Binding the PH domain of human Pleckstrin homology domain-containing family N member 1 means covering a surface where nonpolar side chains lie among charged groups and exposed backbone. A binder must pack against this mixture of helix, strand and loop while compensating any polar groups it takes out of water.

Target sequence: VVHYAKVQLRFQHSQDVSDCYLELFPAHLYFQAHGSEGLTFQGLLPLTELSVCPLEGSREHAFQITGPLPAPLLVLCPSRAELDRWLYHLEKQTALL

Starting antibody Fv: VH: QVQLQESGPGLVKPSETLSLTCTVSGFSVSNIILHWVRQAPGKGLEWLGVIDRRGDTYYNTPFTSRLTISVDTSKNQFSLKLSSVTAADTAVYYCARIILNYLLHWGQGTLVTVSS VL: EIVLTQSPDFQSVTPKEKVTITCRASQSVGLLLHWYQQKPDQSPKLLIKHATFLNSGIPSRFSGSGSGTDFTLTINSLEAEDAATYYCQQSQSTLWTFGQGTKLEIK

Predicted structure:
């Protein structure tokens, strides 16, 4: 694992927010999350198929992932520092591919 | 290490087709996306276009009828062709690798002069 | 097409002074605005990504701010090596555009 951290995940058109560990591997991004109704969902996303963008927001430190997903996925970081670390690591691993 | 190297004829006659290649070292072209950018002498940067992983092309509006961007995985190269050139197409041409949403790695650039 | 307008076009500056360059977009680009530095006869170099994120290896005297349509690149204490042309670039649209550039020279 290149980097991992506890984050909150939310699909763009959903009110359902899930706590999970987001894990960065050399060529993939992985998560396994539990929904508010006990549902589990997971993703193993190739870095070459992802688009990553920090989000405008007054109070949140977040970025959006688009790619082979049913909808854009919002990643809510606990701090600006953790957001910076995610963007840094994603750039570095993508550049190594 | 990543290296991008543009190459082309240096001099092209008006009305002919300008052809350039960008050779990629250290990575497979199937794993990266390159954008093409040019800069006329003394002028600013001008985005030309890109070919995505699906093979779809996106060209800057003034170039849609003259520009062709392609990829050759067997030669590990990206190519640019610009038809019907004039003196206004004289520029340094760059290929640059997108990472996330920006151009992180740039080639050295190659000057193409359009002159009779 | 999203037009990016930089200000000023040219500025002659004294070392150690604070320099501010602006970039205005004709429509919102969110945080998808990036800054590049280009020295004579060199390729552009990425300085700031996503409006406010400093690229690795870039000195901390450089910073960026803004979102939406109004963006600023700041050099807090100019050094002689910062004499260059600076470009903003948006990636919000599938048709990418650059600003016209801001040339900084040392007095």
């Amino acid at each position: 694992v290149v980097h991992y951290a506890k984050v909150q995940l939310r699909f763009q058109h959903s009110q359902d927010v899930s706590d999970c560990y987001l894990e960065l591997f050399p060529a993939h991004l992985y998560f396994q999350a539990h929904g508010s109704e006990g549902l589990t969902f997971q993703g193993l996303l190739p870095l070459t198929e992802l688009s990553v963008c920090p989000l405008e927001g007054s109070r949140e430190h977040a970025f959006q992932i688009t790619g082979p997903l049913p909808a854009p996925l919002l990643v809510l970081c606990p701090s600006r520092a953790e957001l910076d670390r995610w963007l840094y690591h994603l750039e570095k691993q993508t550049a190594l591919l | 290490q990543v290296q991008l190297q543009e190459s082309g004829p240096g001099l092209v006659k008006p009305s002919e087709t300008l052809s350039l290649t960008c050779t990629v070292s250290g990575f497979s072209v199937s794993n990266i996306i390159l954008h093409w950018v040019r800069q006329a002498p003394g002028k600013g940067l001008e985005w030309l276009g890109v070919i995505d992983r699906r093979g779809d092309t996106y060209y800057n509006t003034p170039f849609t009828s003259r520009l062709t961007i392609s990829v050759d995985t067997s030669k590990n190269q990206f190519s640019l062709k610009l038809s019907s050139v004039t003196a206004a197409d004289t520029a340094v041409y760059y290929c640059a690798r997108i990472i996330l949403n920006y151009l992180l790695h740039w080639g050295q650039g190659t000057l193409v002069t359009v002159s009779s | 097409e999203i037009v990016l307008t930089q200000s000023p076009d040219f500025q002659s500056v004294t070392p150690k002074e604070k320099v501010t360059i602006t970039c205005r977009a004709s429509q919102s680009v969110g945080l998808l605005l990036h800054w590049y530095q280009q020295k004579p006869d060199q390729s552009p170099k990425l300085l700031i990504k996503h409006a406010t994120f400093l690229n690795s290896g870039i000195p901390s005297r450089f910073s960026g701010s803004g979102s939406g349509t109004d963006f600023t690149l700041t050099i807090n204490s100019l050094e002689a090596e910062d004499a260059a042309t600076y470009y903003c670039q948006q990636s919000q649209s599938t048709l990418w555009t650059f600003g016209q550039g801001t040339k900084l020279e040392i007095k």

All structures and binding effects here are predictions, not measurements. H: and L: mark the antibody's heavy and light chains, and target residues carry no prefix. Numbering is sequential along each chain.

In the starting model, CDR-H3 reaches from strand residue V52 to helix residues E91, T94 and A95. CDR-H1 covers the target's C-terminal end, CDR-H2 meets T48, and the light chain lies along C53 to E56, also reaching R80, L87 and E91.

## Variant 1: H:N101 and H:L104

The variant with H:N101->Y and H:L104->N is predicted to be a far weaker binder than the starting design. In CDR-H3, H:N101 originally hydrogen-bonds to the V52 backbone and H:L104 rests against E91. The variant cannot be placed reliably, so its contacts are unknown. Tyrosine may be too bulky beside the strand, or asparagine may poorly replace leucine's packing.

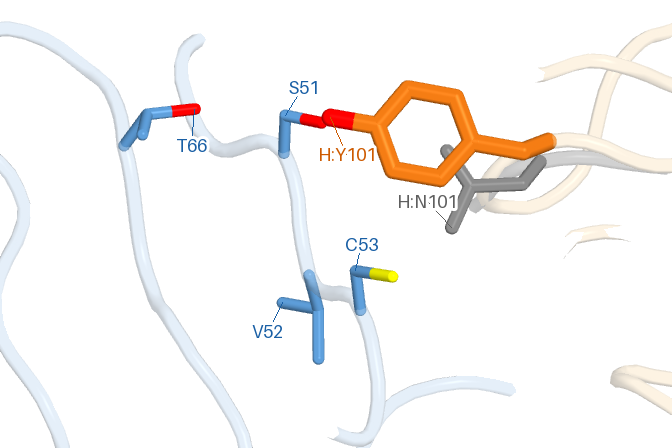
H:N101->Y is laid onto the earlier pose near S51, V52, C53 and T66, with the old side chain gray, the new one orange and target residues blue. Each close-up shows one of several predicted models, with close polar atoms joined by dashes; the text follows the consensus of the predictions, so the two can differ.

## Variant 2: H:N101 and L:T52

The binder is altered by H:N101->Q and L:T52->N, and its predicted grip loosens. No dependable complex emerges. Glutamine keeps the amide that meets the V52 backbone but extends it by a carbon, possibly spoiling the geometry. L:T52 in CDR-L2 has no steady contact at this stage, though its substitution may also contribute.

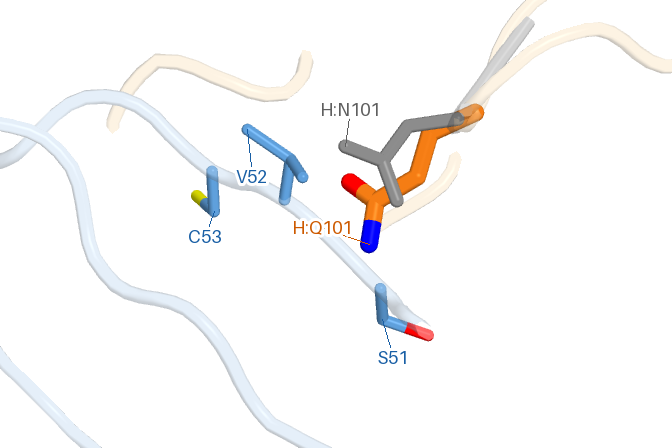
H:N101->Q is shown beside S51, V52 and C53.

## Variant 3: H:F27 and L:F53

Modelled with the target, the variant carrying H:F27->L and L:F53->R is a stronger binder and becomes the running best. In CDR-H1, H:F27 covers A95, L96 and L97, whereas leucine touches only L97. In CDR-L2, L:F53 lies against P54, R80 and L87, whereas arginine keeps only L87. H:I99 also loses contact with T94.

These losses do not explain the gain. Arginine may suit the nearby acidic D84 and E91, but neither substitution is tested alone.

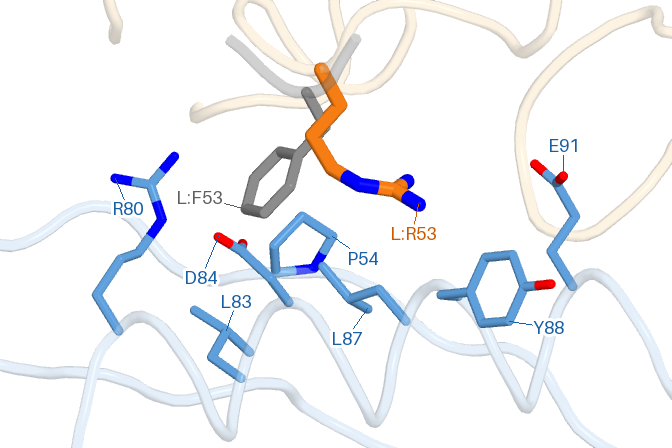
L:F53->R is shown among P54, R80, D84, L87 and E91.

## Variant 4: L:L32

The predicted consequence of L:L32->V is greatly weakened binding. This CDR-L1 leucine sits against strand residue C53, and with valine the binding mode becomes uncertain. Valine is also nonpolar, but it is shorter and branches nearer the backbone, which suggests that reach and shape matter here.

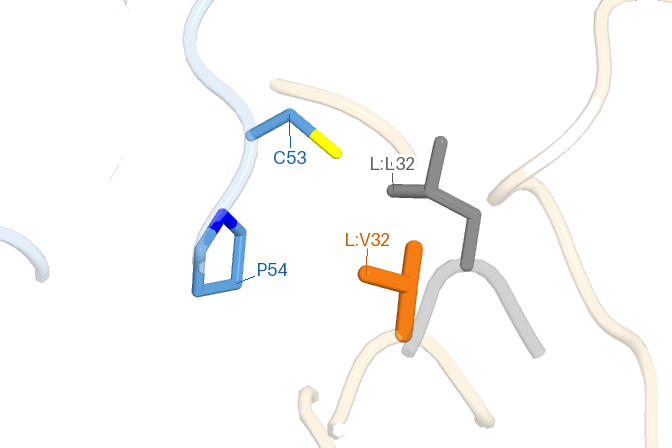
L:L32->V is shown with C53 and P54.

## Variant 5: H:N101 and L:G30

Taken together, H:N101->M and L:G30->R are expected to make binding far less tight than in the running best. The model settles on no clear arrangement. Methionine cannot reproduce asparagine's side-chain hydrogen bonding at V52. L:G30 in CDR-L1 only grazes E56, and although arginine offers a complementary charge, replacing glycine could strain the loop.

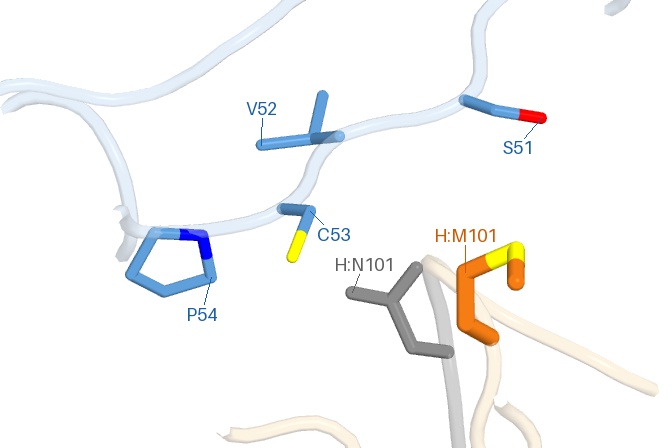
H:N101->M is shown alongside S51, V52, C53 and P54.

## Variant 6: H:S30 and L:T94

Computed against the running best, H:S30->T with L:T94->S is positive for binding, and both are carried forward. Neither position, in CDR-H1 and CDR-L3 respectively, steadily contacts the target before or after. Elsewhere, H:L100 gains packing against L90. Adding or removing a methyl group may adjust the loops, but such an indirect effect is only an inference.

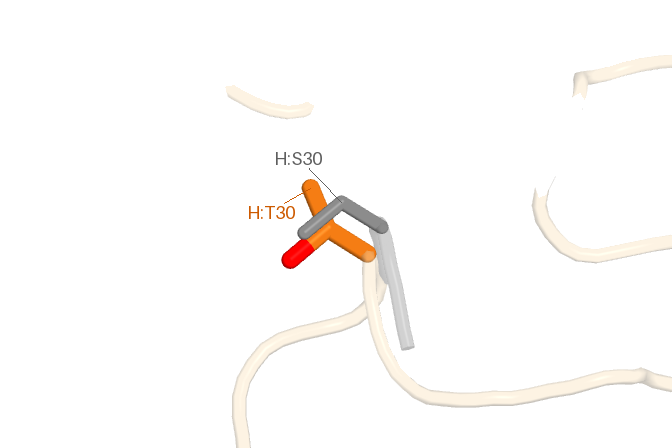
H:S30->T is shown with no target residue close enough to draw.

## Variant 7: H:N31 and H:Y102

The variant with H:N31->L and H:Y102->K is predicted to be a much weaker binder than the running best. Beforehand, H:N31 in CDR-H1 touches L97 and hydrogen-bonds to its backbone, while H:Y102 in CDR-H3 both packs against and hydrogen-bonds to E91. The new contacts cannot be assigned. Leucine lacks the amide, and lysine, despite a charge suited to glutamate, may not replace a rigid ring and its hydroxyl.

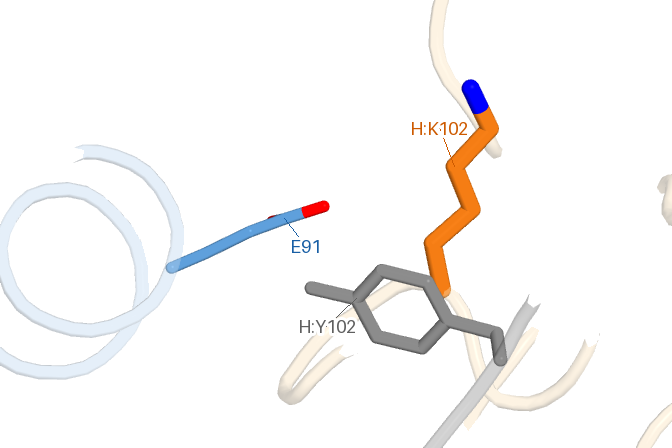
H:Y102->K is shown next to E91.

## Variant 8: H:R97 and L:R53

The binder receives H:R97->F and L:R53->W, and its modelled grip loosens sharply. H:R97 in CDR-H3 hydrogen-bonds to the backbone of T94 and A95 and leans on A95, while L:R53 touches L87. The variant has no trustworthy placement. Arginine suits the exposed carbonyls at a helix end, to which phenylalanine cannot donate hydrogen bonds. Both substitutions also remove positive charge, so either could be responsible.

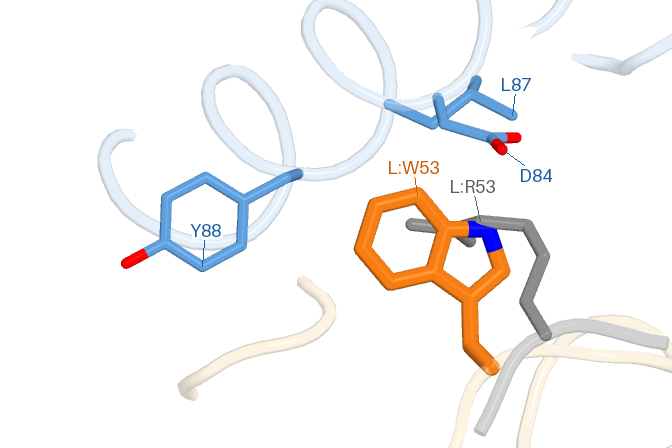
L:R53->W is laid onto the earlier pose near D84, L87 and Y88.

## Variant 9: H:L100

Modelled in the complex, the H:L100->M variant is a weaker binder. Leucine at this CDR-H3 position contacts L90 and E91, while methionine keeps E91 and trades L90 for V52. The packing of H:N31 against L97 and the hydrogen bond from H:N101 to V52 also disappear. Branched leucine probably fits the helix better than flexible methionine.

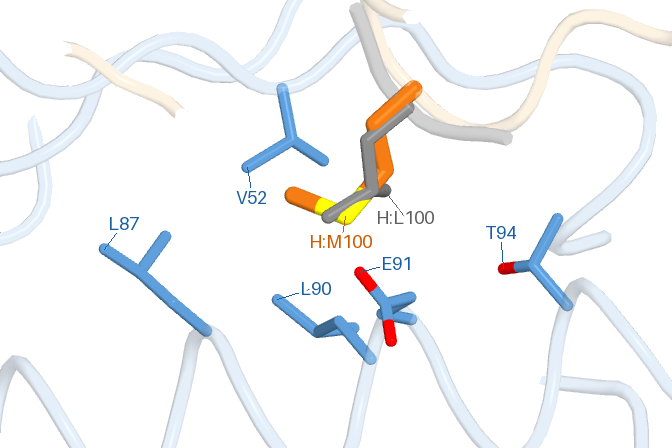
H:L100->M is shown among V52, L87, L90, E91 and T94.

## Variant 10: H:Y102

The computed consequence of H:Y102->F is severely weakened binding. The ring still rests on E91, but the hydrogen bond goes with the hydroxyl. H:N31 also loses its hold on L97, and H:L100 leaves L90. New contacts with E91, packing from L:K49 and a salt bridge from L:R53, do not compensate. Since only the hydroxyl is removed, it probably helps anchor the wider interface.

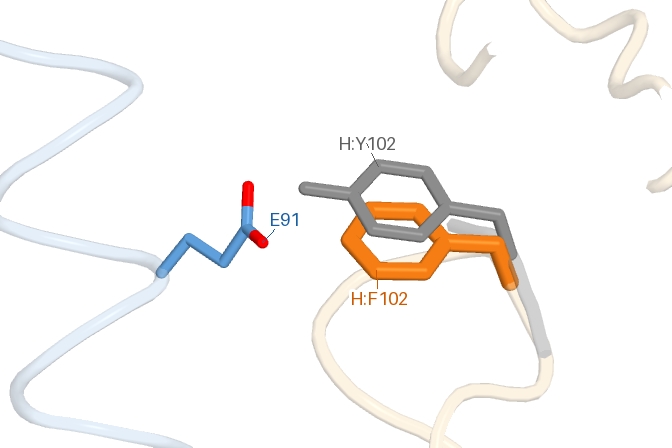
H:Y102->F is shown beside E91.

## Variant 11: H:N101

Taken alone, the H:N101->S variant is expected to bind far less tightly than the running best. Its position on the target is unresolved. Serine can hydrogen-bond but may be too short to reach the V52 backbone. With larger replacements also faring poorly, albeit in pairs, asparagine's particular shape and polarity seem to matter.

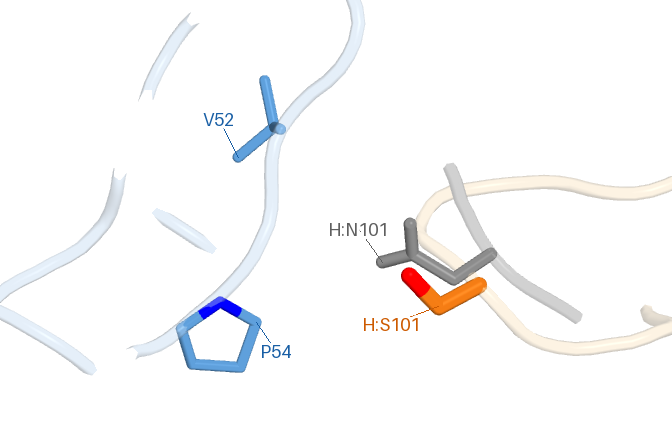
H:N101->S is shown with V52 and P54.

## Variant 12: L:L31 and L:T52

Computed against the running best, L:L31->N with L:T52->S is strongly negative for binding. L:L31 in CDR-L1 spans P54, L55 and E56, and L:T52 by now hydrogen-bonds to R80. No reliable model shows what replaces these contacts. Serine retains a hydroxyl, so losing leucine's nonpolar surface is the likelier cause, though the two effects are not separated.

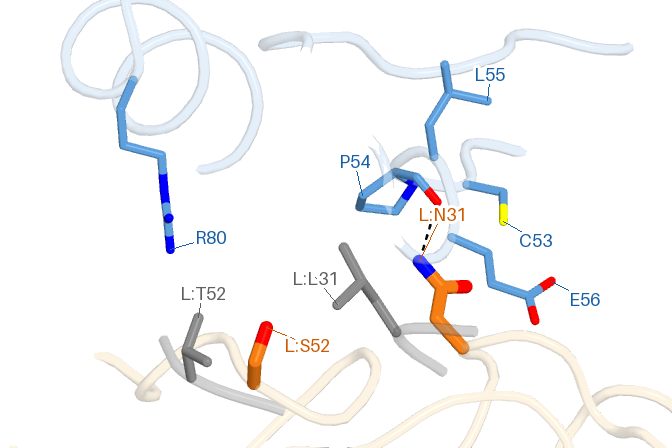
L:L31->N and L:T52->S are shown with C53, P54, L55, E56 and R80.

## Variant 13: H:R53 and L:S56

The variant with H:R53->K and L:S56->T is predicted to be a far weaker binder than the running best. In CDR-H2, lysine keeps arginine's hydrogen bond to the T48 backbone but loses its packing there. Packing of H:R97 on A95 and of H:L100 on L90 also goes. In CDR-L2, serine and threonine alike merely brush Y88. This suggests, without isolating it, a role for arginine's broad, flat guanidinium group.

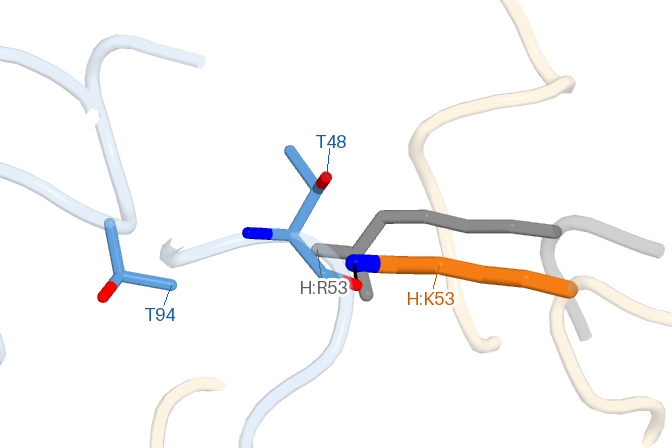
H:R53->K is shown near T48 and T94.

## Variant 14: H:N31 and H:Y102

The binder is altered by H:N31->P and H:Y102->F, and its predicted grip becomes much looser. The substitutions remove side chains that hydrogen-bond to L97 and E91, and the resulting complex is uncertain. H:Y102->F is already very costly alone, so any further harm from proline's rigid backbone cannot be judged.

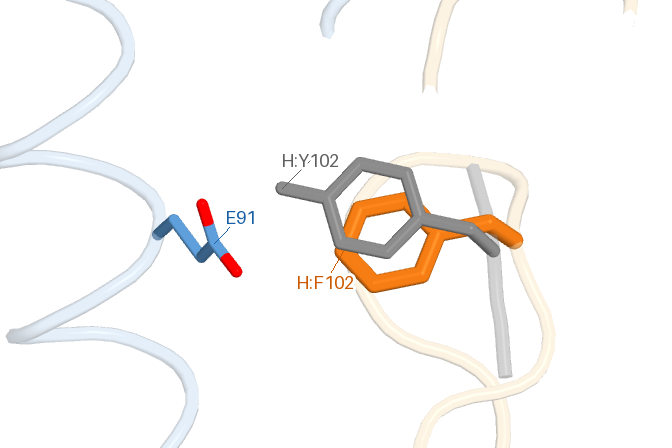
H:Y102->F is shown with E91.

## Variant 15: H:R53 and H:N101

Modelled with the target, the variant carrying H:R53->N and H:N101->L is a much weaker binder. It yields no credible bound structure. Asparagine may fall short of T48, which arginine reaches, while leucine roughly matches H:N101 in size but offers the V52 backbone no polar group.

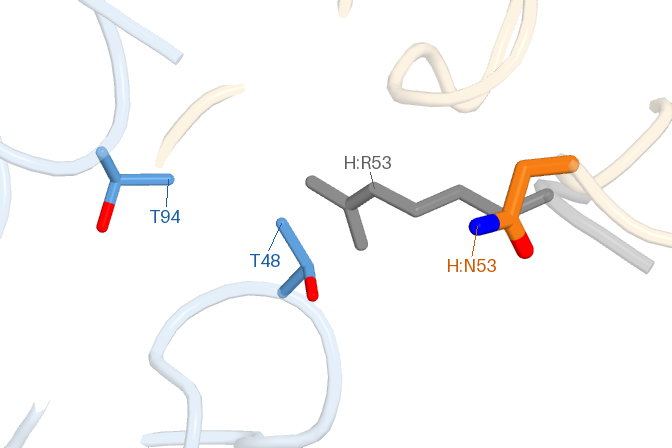
H:R53->N is laid onto the earlier pose near T48 and T94.

## Variant 16: H:I98

The predicted consequence of H:I98->E is strengthened binding, and the substitution is kept. Neither isoleucine nor glutamate at this CDR-H3 position steadily touches the target. H:N31 gains packing against T48, while H:N101 loses its hydrogen bond to V52. The contacts do not clearly explain the gain, though the loop may shift. That hydrogen bond appears dispensable here, so H:N101 may matter partly for loop shape.

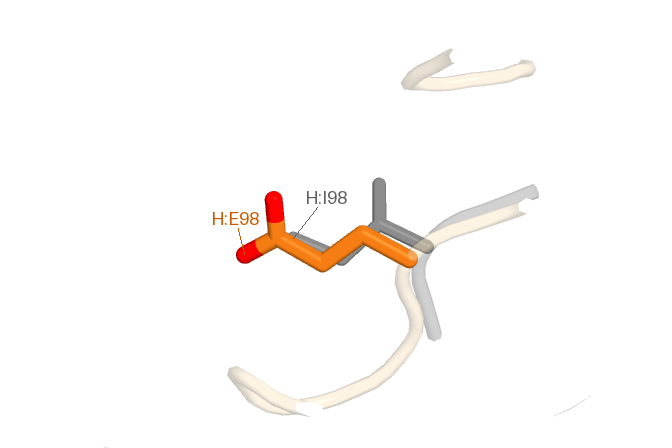
H:I98->E is shown with no target residue near enough to draw.

## What this target wants

The best design overall is variant 16, predicted to bind far better than the start. It carries H:F27->L, H:S30->T, H:I98->E, L:F53->R and L:T94->S.

Final sequence: VH: QVQLQESGPGLVKPSETLSLTCTVSGLSVTNIILHWVRQAPGKGLEWLGVIDRRGDTYYNTPFTSRLTISVDTSKNQFSLKLSSVTAADTAVYYCAREILNYLLHWGQGTLVTVSS VL: EIVLTQSPDFQSVTPKEKVTITCRASQSVGLLLHWYQQKPDQSPKLLIKHATRLNSGIPSRFSGSGSGTDFTLTINSLEAEDAATYYCQQSQSSLWTFGQGTKLEIK

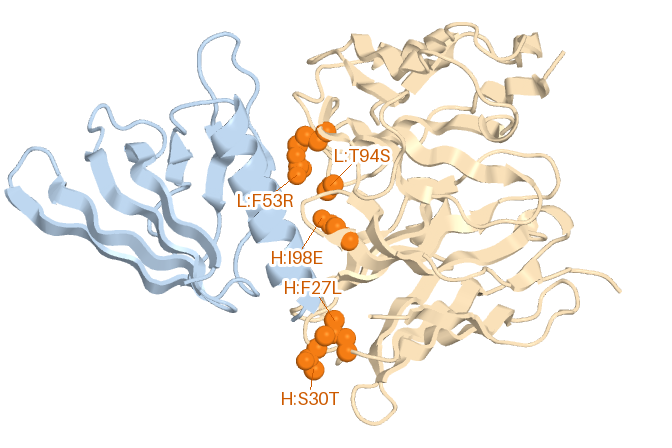
The final complex shows the target in pale blue and the binder in pale orange, with side chains that differ from the start as orange spheres.

The predictions favor a tyrosine hydroxyl at H:Y102 facing E91, which also forms a salt bridge with L:K49 and is flanked by nonpolar H:I99, H:L100 and H:L104. They favor leucine at H:L100 against the helix and at L:L32 against C53, and asparagine at H:N101 even without a lasting contact.

Paired substitutions give less direct support for backbone-binding donors: arginine at H:R53 for T48, arginine at H:R97 for T94 and A95, and asparagine at H:N31 for L97. The same caution applies to leucine at L:L31 and H:L27, and to arginine at L:R53.

The models disfavor removing the H:Y102 hydroxyl, shortening L:L32, or replacing H:L100 or H:N101, even with similar residues. Predicted gains come instead from replacing H:F27 and L:F53 together and from loop positions with no steady target contact.